# Minibinder substitutions against an Arthrobacter HTH domain-containing protein

Target, an HTH domain-containing protein from Arthrobacter: MPPTEPLELRLSLRPLSEAQEDFLCDEWDAHISRHGKQTFAAVLLAGPALDSFFDLAKSLDGAGIEILSVVQDLVTASEIAERLEVSRQAVNNWCRGTRKAASDFPEPVVLAGAHLWDWGQVVQWARTHLVVNDAVQYPSPDEVAILNGHLASARQHAKGWLTAAVDPSMARKAM

Starting binder: MSRRERSLLDQIQEAARHLRFEFASERERSLWEQARRGELDPDDPEVQRFVRRHGRYIARLLRAR

Here is the predicted structure of the unmutated complex.
Amino acid sequence: MPPTEPLELRLSLRPLSEAQEDFLCDEWDAHISRHGKQTFAAVLLAGPALDSFFDLAKSLDGAGIEILSVVQDLVTASEIAERLEVSRQAVNNWCRGTRKAASDFPEPVVLAGAHLWDWGQVVQWARTHLVVNDAVQYPSPDEVAILNGHLASARQHAKGWLTAAVDPSMARKAM
Amino acid sequence: MSRRERSLLDQIQEAARHLRFEFASERERSLWEQARRGELDPDDPEVQRFVRRHGRYIARLLRAR
């Protein structure tokens, strides 16, 4: 088994009561933030990412906390420079690619207005090109998609099976 | 404030000198700036709440970075 560096997952959640926020912070050491009317939580998980996520999801369901999605940690060029402790000019040069030997710097994942990058991809690139003081692991975009697929599947399955398990005549209607 | 919570307060202040976090609340951003200056008041109920809500995550992140 590889060493257990923590994996950071970021979650979009339905609005939380104060008791639910306390539960997340107390049981999962979560960092809760709000951006506009959206609620987010960052959680540092141990062990295999999928198993740890299902344990998290089960625990939150028991507390009445709905996970809307797993989200990427999206960063601007300025945030990249700040986190990596390099100049903004260095990040700009990496983004241009063609004038430096940084042609494999990750592409932005959002191009409308400001460009945004997935931090996990940036830090993975940085670990092979710089001295990086961040041992935290981050899910790949594919892993985020897989986890979101599980969330969507669980929502659809719960709707169907719950109805069938309670009343067989209602099962025909639920179909 | 408990001994554990006081340790978390100290770690938050250490983290604030080296790390940056975004907080949605203007009050939380103000507390973070106070932390950067080592000025968090351990007897202030808002500081105590801030420490309870953020301290364990920040402490774990500080150890990992």
């Amino acid at each position: 088994m590889p060493p257990t560096e923590p994996l950071e997952l970021r979650l979009s959640l339905r609005p939380l009561s104060e008791a639910q926020e306390d539960f997340l912070c107390d049981e999962w050491d979560a960092h809760i933030s709000r951006h506009g009317k959206q609620t987010f939580a960052a959680v540092l998980l141990a062990g295999p990412a999928l198993d740890s996520f299902f344990d998290l999801a089960k625990s939150l369901d028991g507390a009445g906390i709905e996970i809307l999605s797993v989200v990427q940690d999206l960063v601007t060029a300025s945030e990249i420079a700040e986190r990596l402790e390099v100049s903004r000019q260095a990040v700009n040069n990496w983004c241009r690619g063609t004038r430096k030997a940084a042609s494999d710097f990750p592409e932005p994942v959002v191009l409308a207005g400001a460009h945004l990058w997935d931090w996990g991809q940036v830090v993975q690139w940085a670990r092979t090109h710089l001295v990086v003081n961040d041992a935290v692991q981050y899910p790949s975009p594919d892993e985020v998609a897989i986890l979101n697929g599980h969330l969507a599947s669980a929502r659809q399955h719960a709707k169907g099976w719950l109805t069938a398990a309670v009343d067989p005549s209602m099962a025909r209607k639920a179909m | 404030m408990s001994r554990r919570e006081r340790s978390l307060l100290d770690q938050i202040q250490e983290a604030a000198r080296h790390l940056r976090f975004e907080f949605a609340s203007e009050r939380e951003r103000s507390l973070w700036e106070q932390a950067r200056r080592g000025e968090l008041d351990p007897d202030d109920p808002e500081v105590q709440r801030f420490v309870r809500r953020h301290g364990r995550y920040i402490a774990r992140l500080l150890r990992a970075r």

Every structure and binding effect described here was predicted by computation, not measured.

## The binder's C-terminal end

The first mutant was Arg65→Asp, at the binder's C-terminus. The arginine had formed a salt bridge with target Asp134 and a hydrogen bond to Tyr138, though it lay near the like-charged Arg83. The substitution probably left the binder binding far less tightly, and it was dropped. No reliable complex emerged, perhaps because a carboxylate now faced Asp134.

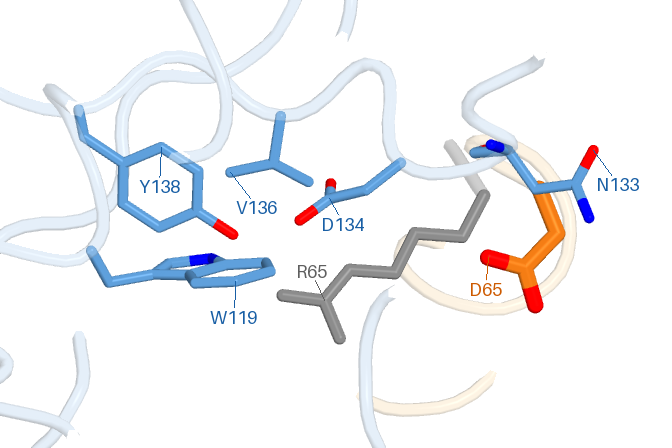
Binder Arg65→Asp near target Asp134 and Tyr138, with the old side chain gray, the new one orange and target residues blue. In every panel, a dashed line is a polar contact in that particular model; the text counts only contacts that most of the models share.

Leu61→Tyr changed a residue in the binder's third helix that only grazed target Leu44 and Val136. This mutant likely ranked far above the starting binder and became the working design. The tyrosine settled against both residues and hydrogen-bonded to Tyr138, while binder His54 came to rest on target His31. Fuller coverage of the hydrophobic patch may have outweighed the loss of Arg65's salt bridge and hydrogen bond.

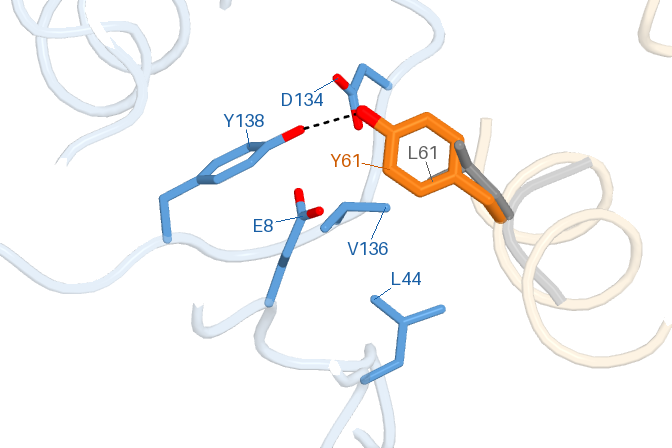
Binder Leu61→Tyr beside target Leu44, Val136 and Tyr138.

Glu22→Gln and Ala64→Glu came together. The backbone of binder loop residue Glu22 had hydrogen-bonded to target His31. Ala64, in the third helix, had touched target Pro6 and shared a backbone hydrogen bond with Ala135. Binding was presumably much reduced, and neither substitution was kept. The complex could not be modelled with confidence. A charge beside nonpolar Pro6 and near Glu5 was a plausible cause, but its effect was not isolated.

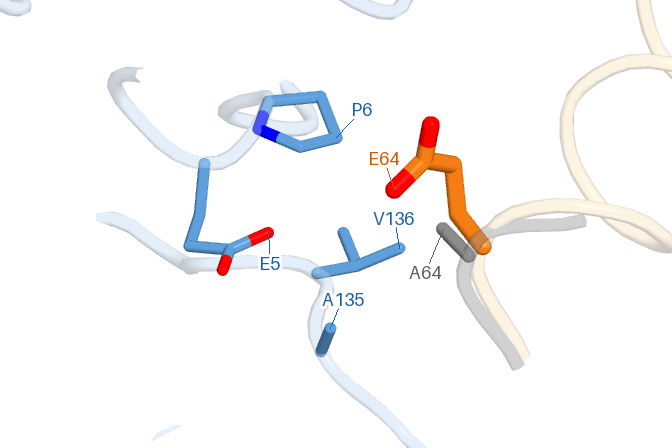
Binder Ala64→Glu near target Glu5, Pro6, Ala135 and Val136.

## The loop beside target His31, and the C-terminal arginine

The binder's loop was altered by Phe21→Leu and Glu22→Ala. Both residues had met target His31, the phenylalanine by packing and the glutamate through its backbone. The predicted grip tightened, and this mutant became the working design. The new residues made the same contacts, and binder His54 no longer packed against His31. These contacts did not explain the gain, and neither substitution could be credited alone.

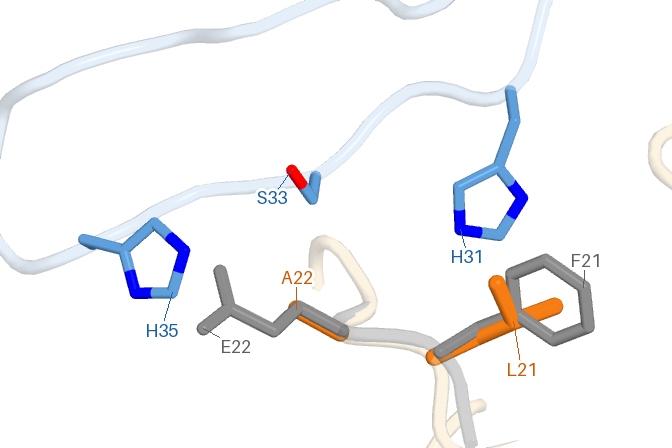
Binder Phe21→Leu and Glu22→Ala beside target His31, Ser33 and His35.

Arg65→His replaced a side chain that by then rested against target Asn133. The mutant was predicted to be a much weaker binder and was set aside. The histidine touched and hydrogen-bonded to target Asp134, but elsewhere binder Phe23 and Ala24 lost their backbone hydrogen bonds to Arg34, and His54 lost its bond to His31. A short, mostly neutral ring may have suited this acidic spot less well than arginine.

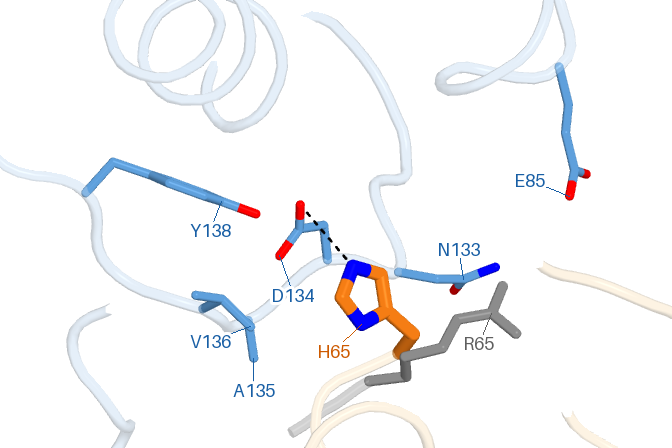
Binder Arg65→His near target Asn133, Asp134 and Tyr138.

The next mutant combined Ala22→Glu, at the backbone link to target His31, with Arg65→His, beside target Asn133. The computed outcome was a steep decline in binding, so the working design stood. Glu22 kept the backbone bond. His65 hydrogen-bonded to Asp134 and also reached Val136, while binder Tyr61 lost its bond to Tyr138. Since His65 alone had fared similarly, it was the likelier cause.

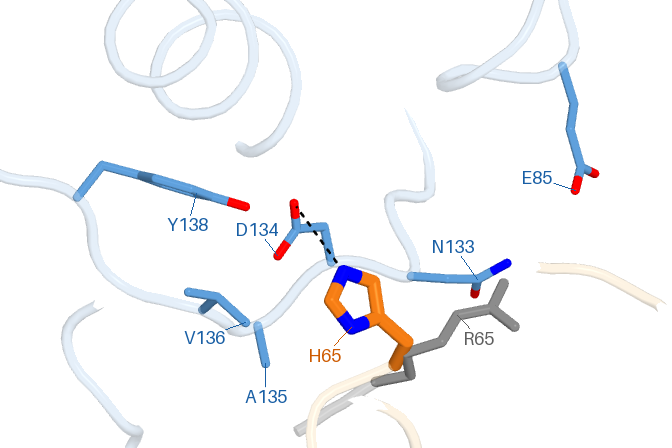
Binder Arg65→His near target Asp134, Val136 and Tyr138.

Phe23→Ile was paired with Tyr61→Lys. Phe23 had lain against target His31 and shared a backbone hydrogen bond with Arg34, while Tyr61 had covered Leu44 and Val136 and bonded to Tyr138. The pair probably weakened binding and was not kept. Lys61 retained Leu44 and Tyr138 and formed a salt bridge with target Glu8, but left Val136. Ile23 made no lasting contact, and binder Ala24 lost its hold on Ser33 and its bond to Arg34. The new bridge apparently could not offset these losses.

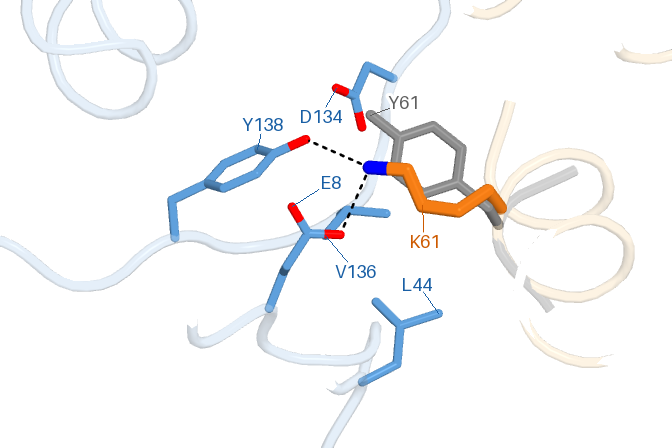
Binder Tyr61→Lys among target Glu8, Leu44, Val136 and Tyr138.

## The face of the third helix

Arg53→Thr, Tyr57→Arg and Tyr61→Ala all fell on the binder's third helix. Arg53 had formed salt bridges with target Glu21 and Asp22. Tyr57 had lain across His31, Ala42 and Leu44 and hydrogen-bonded to Glu8, and Tyr61 had met Leu44, Val136 and Tyr138. The mutant likely ranked far below the working design and was discarded. It had no dependable binding mode, perhaps because charge pairing and aromatic packing were removed together.

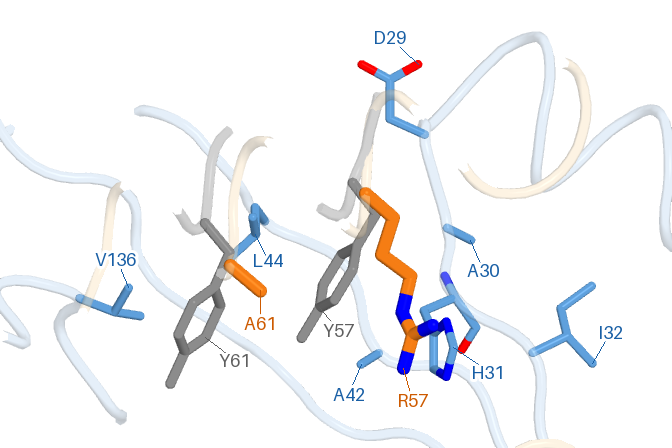
Binder Tyr57→Arg and Tyr61→Ala, laid onto the earlier design's pose, near target His31, Ala42, Leu44 and Val136.

Another mutant carried His54→Phe, Ala64→Leu and Arg65→His. His54 had hydrogen-bonded to target His31, Ala64 had met Pro6 and the Ala135 backbone, and Arg65 had touched Asn133. With these applied, binding was presumably greatly reduced, and none was adopted. Phe54 packed against His31 without the hydrogen bond, Leu64 added Val136, and His65 engaged Asp134. The binder lost its links from Phe23 to Arg34, Arg60 to Asp29 and Tyr61 to Tyr138. His65 alone might have accounted for the decline.

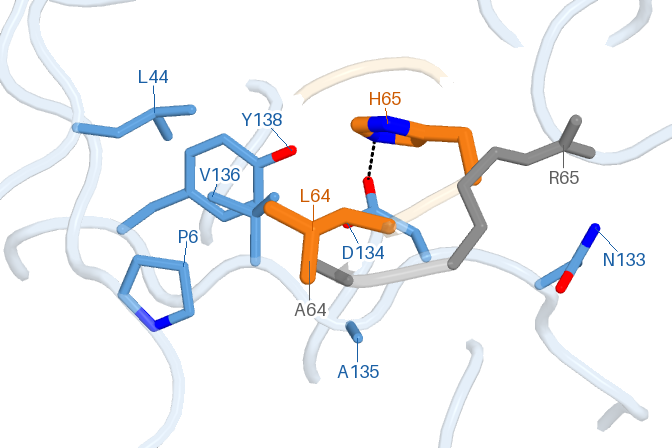
Binder Ala64→Leu and Arg65→His near target Pro6, Asp134, Ala135 and Val136.

The binder was then altered by Ala64→Leu alone, at the contact with target Pro6 and Ala135. Its modelled grip loosened, and the working design kept alanine. Leucine preserved those contacts and added Val136, and binder Arg65 bonded to Tyr138. However, Tyr61 came off target Leu44, Ala24 stopped packing against Arg34, and Arg60 lost its salt bridge to Asp29. Leu64 and Tyr61, one helical turn apart, may have crowded each other over Val136.

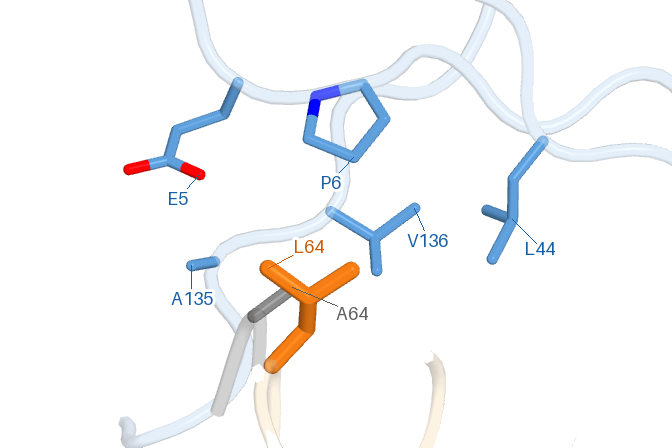
Binder Ala64→Leu beside target Pro6, Leu44, Ala135 and Val136.

His54→Val, Tyr61→Phe and Ala64→Leu were made together. His54 had bonded to target His31, Tyr61 had met Leu44, Val136 and Tyr138, and Ala64 had met Pro6 and Ala135. The mutant was expected to be a far weaker binder and went no further. Its placement on the target was uncertain. It lacked the hydrogen-bonding groups at 54 and 61 and again put a ring beside Leu64, any of which might have mattered.

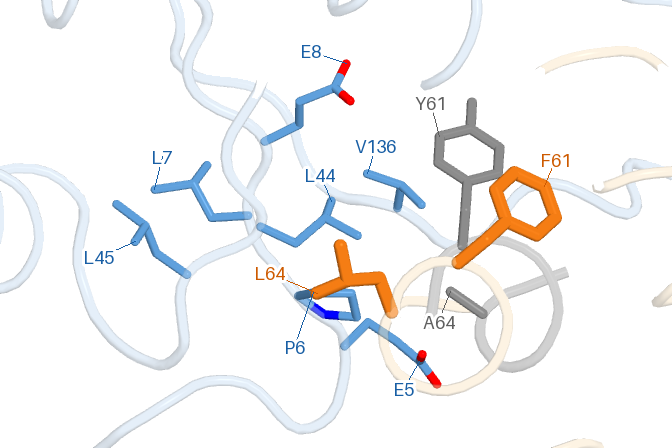
Binder Tyr61→Phe and Ala64→Leu, laid onto the earlier design's pose, near target Pro6, Leu44 and Val136.

Tyr57→Val changed the binder residue that spanned target His31, Ala42 and Leu44 and hydrogen-bonded to Glu8. The predicted result was a large decline in binding, so tyrosine stayed. No trustworthy complex was obtained. Valine was presumably too short to cover these strand residues, and it had no hydroxyl to offer Glu8.

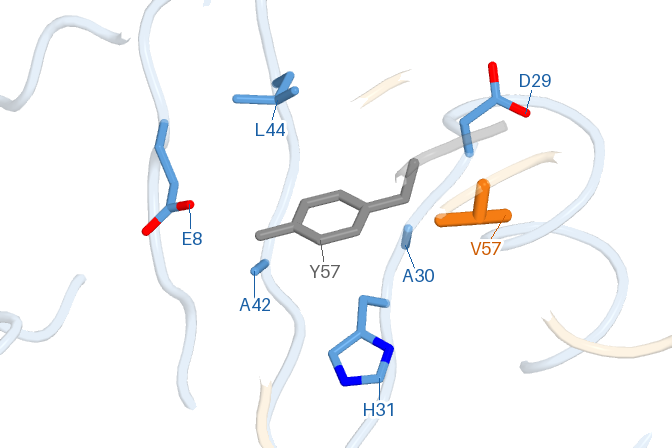
Binder Tyr57→Val near target Glu8, His31, Ala42 and Leu44.

Ala22→Glu, Tyr61→Leu and Ala64→Leu followed. Ala22 had bonded through its backbone to target His31, Tyr61 had met Leu44, Val136 and Tyr138, and Ala64 had met Pro6 and Ala135. Together they probably left the binder binding more tightly, and this became the working design. Glu22 kept the backbone bond. Leu61 only brushed Val136, whereas Leu64 lay against both Pro6 and Val136 and kept the Ala135 bond. Binder Arg65 bonded to Tyr138, though Arg60 lost its bridge to Asp29. The smaller residue at 61 may have made room for Leu64, but a contribution from Glu22 could not be excluded.

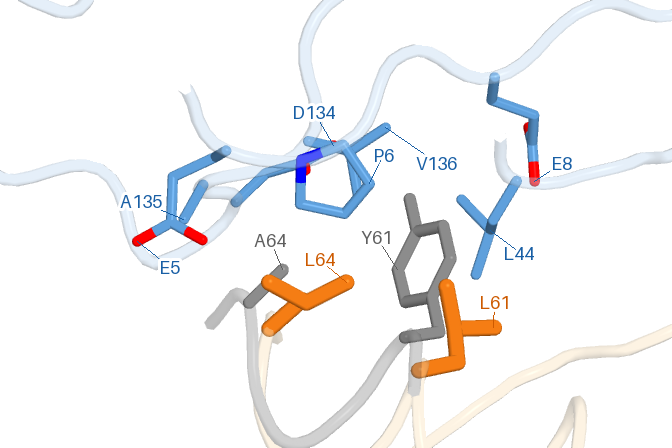
Binder Tyr61→Leu and Ala64→Leu near target Pro6, Leu44, Ala135 and Val136.

## The contacts at target Arg34 and Leu44

Ala24→Tyr changed a binder loop residue that sat against target Ser33 and Arg34, with a backbone hydrogen bond to the latter. The mutant likely ranked well below the working design, by a large margin, and was dropped. Tyrosine still touched Arg34 but left Ser33, and the backbone bonds from both 23 and 24 disappeared. Its bulk probably held the loop away from the target's strand.

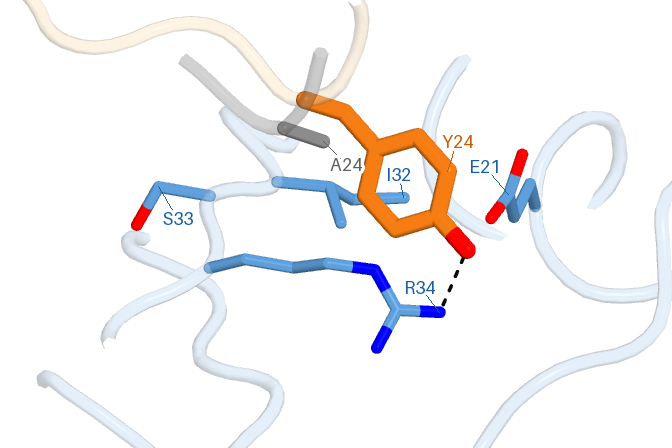
Binder Ala24→Tyr beside target Ser33 and Arg34.

Arg60→Tyr was combined with Arg65→Ile. Arg60, in the third helix, had lain against target Leu44 and hydrogen-bonded to its backbone. Arg65 had regained its salt bridge with Asp134 and bonded to Tyr138. Binding was presumably sharply reduced, and both arginines stayed. The model found no convincing complex. Losing positive charge against an acidic surface was a plausible reason, though the substitutions were not separated.

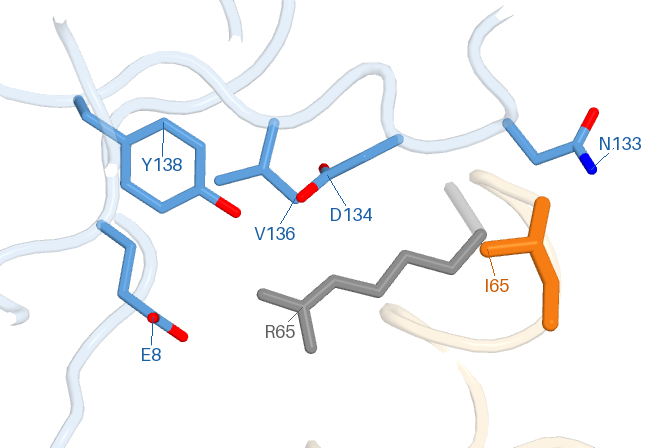
Binder Arg65→Ile, laid onto the earlier design's pose, near target Asp134, Val136 and Tyr138.

The binder was also altered by Ala24→Thr, Tyr57→Arg and Arg60→Asp. Ala24 had met target Ser33 and Arg34, Tyr57 had met Glu8, His31, Ala42 and Leu44, and Arg60 had held Leu44. The predicted grip loosened greatly, and the mutant was discarded. No reliable pose emerged. Losing Tyr57 might have sufficed, although a branched residue at 24 or an acid near target Asp29 could have contributed.

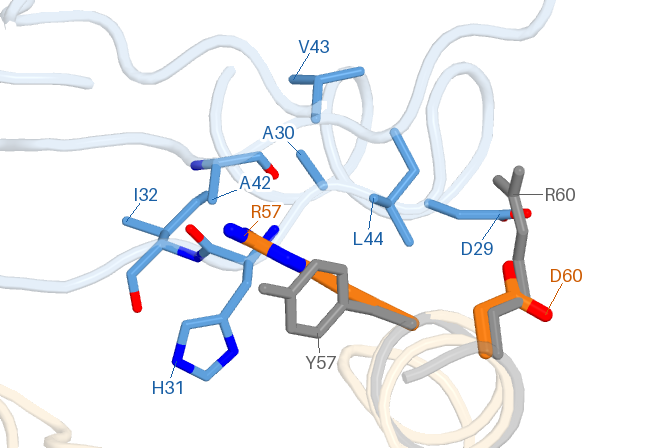
Binder Tyr57→Arg and Arg60→Asp, laid onto the earlier design's pose, near target Asp29, His31, Ala42 and Leu44.

## What the target wants from a binder

The best design differed from the start only by Phe21→Leu and Ala64→Leu, since positions 22 and 61 had reverted. It was predicted to bind far better than the starting binder, with a confidently modelled interface.

Best design: MSRRERSLLDQIQEAARHLRLEFASERERSLWEQARRGELDPDDPEVQRFVRRHGRYIARLLRLR

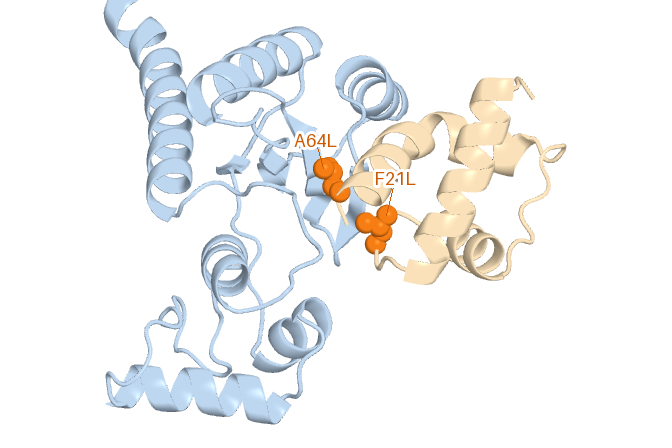
The whole final complex, with the target pale blue, the binder pale orange and side chains that differ from the start shown as orange spheres.

The predictions favored a binder loop lying close along the target's strand, with Leu21 and Phe23 against His31, a small residue at 24, and backbone hydrogen bonds to His31 and Arg34. On the third helix they favored tyrosine at 57, covering target His31, Ala42 and Leu44 and bonding to Glu8. The patch around target Pro6, Leu44 and Val136 appeared to suit either Tyr61 with Ala64 or, in the best design, Leu61 with Leu64.

The modelled interface also relied on long, positive side chains. Binder Arg20 paired with target Glu82, Arg49 with Glu18, Arg53 with Glu21 and Asp22, and Arg56 with Asp29, although none was tested alone. Arg60 held the Leu44 backbone, and Arg65 engaged Asp134 and Tyr138. Every mutant that replaced Arg65 or Tyr57 was predicted to bind far more weakly. The predictions argued against those substitutions, against bulk at 24, against an aromatic ring at 61 beside Leu64, and, less directly, against acids at 60 or 64.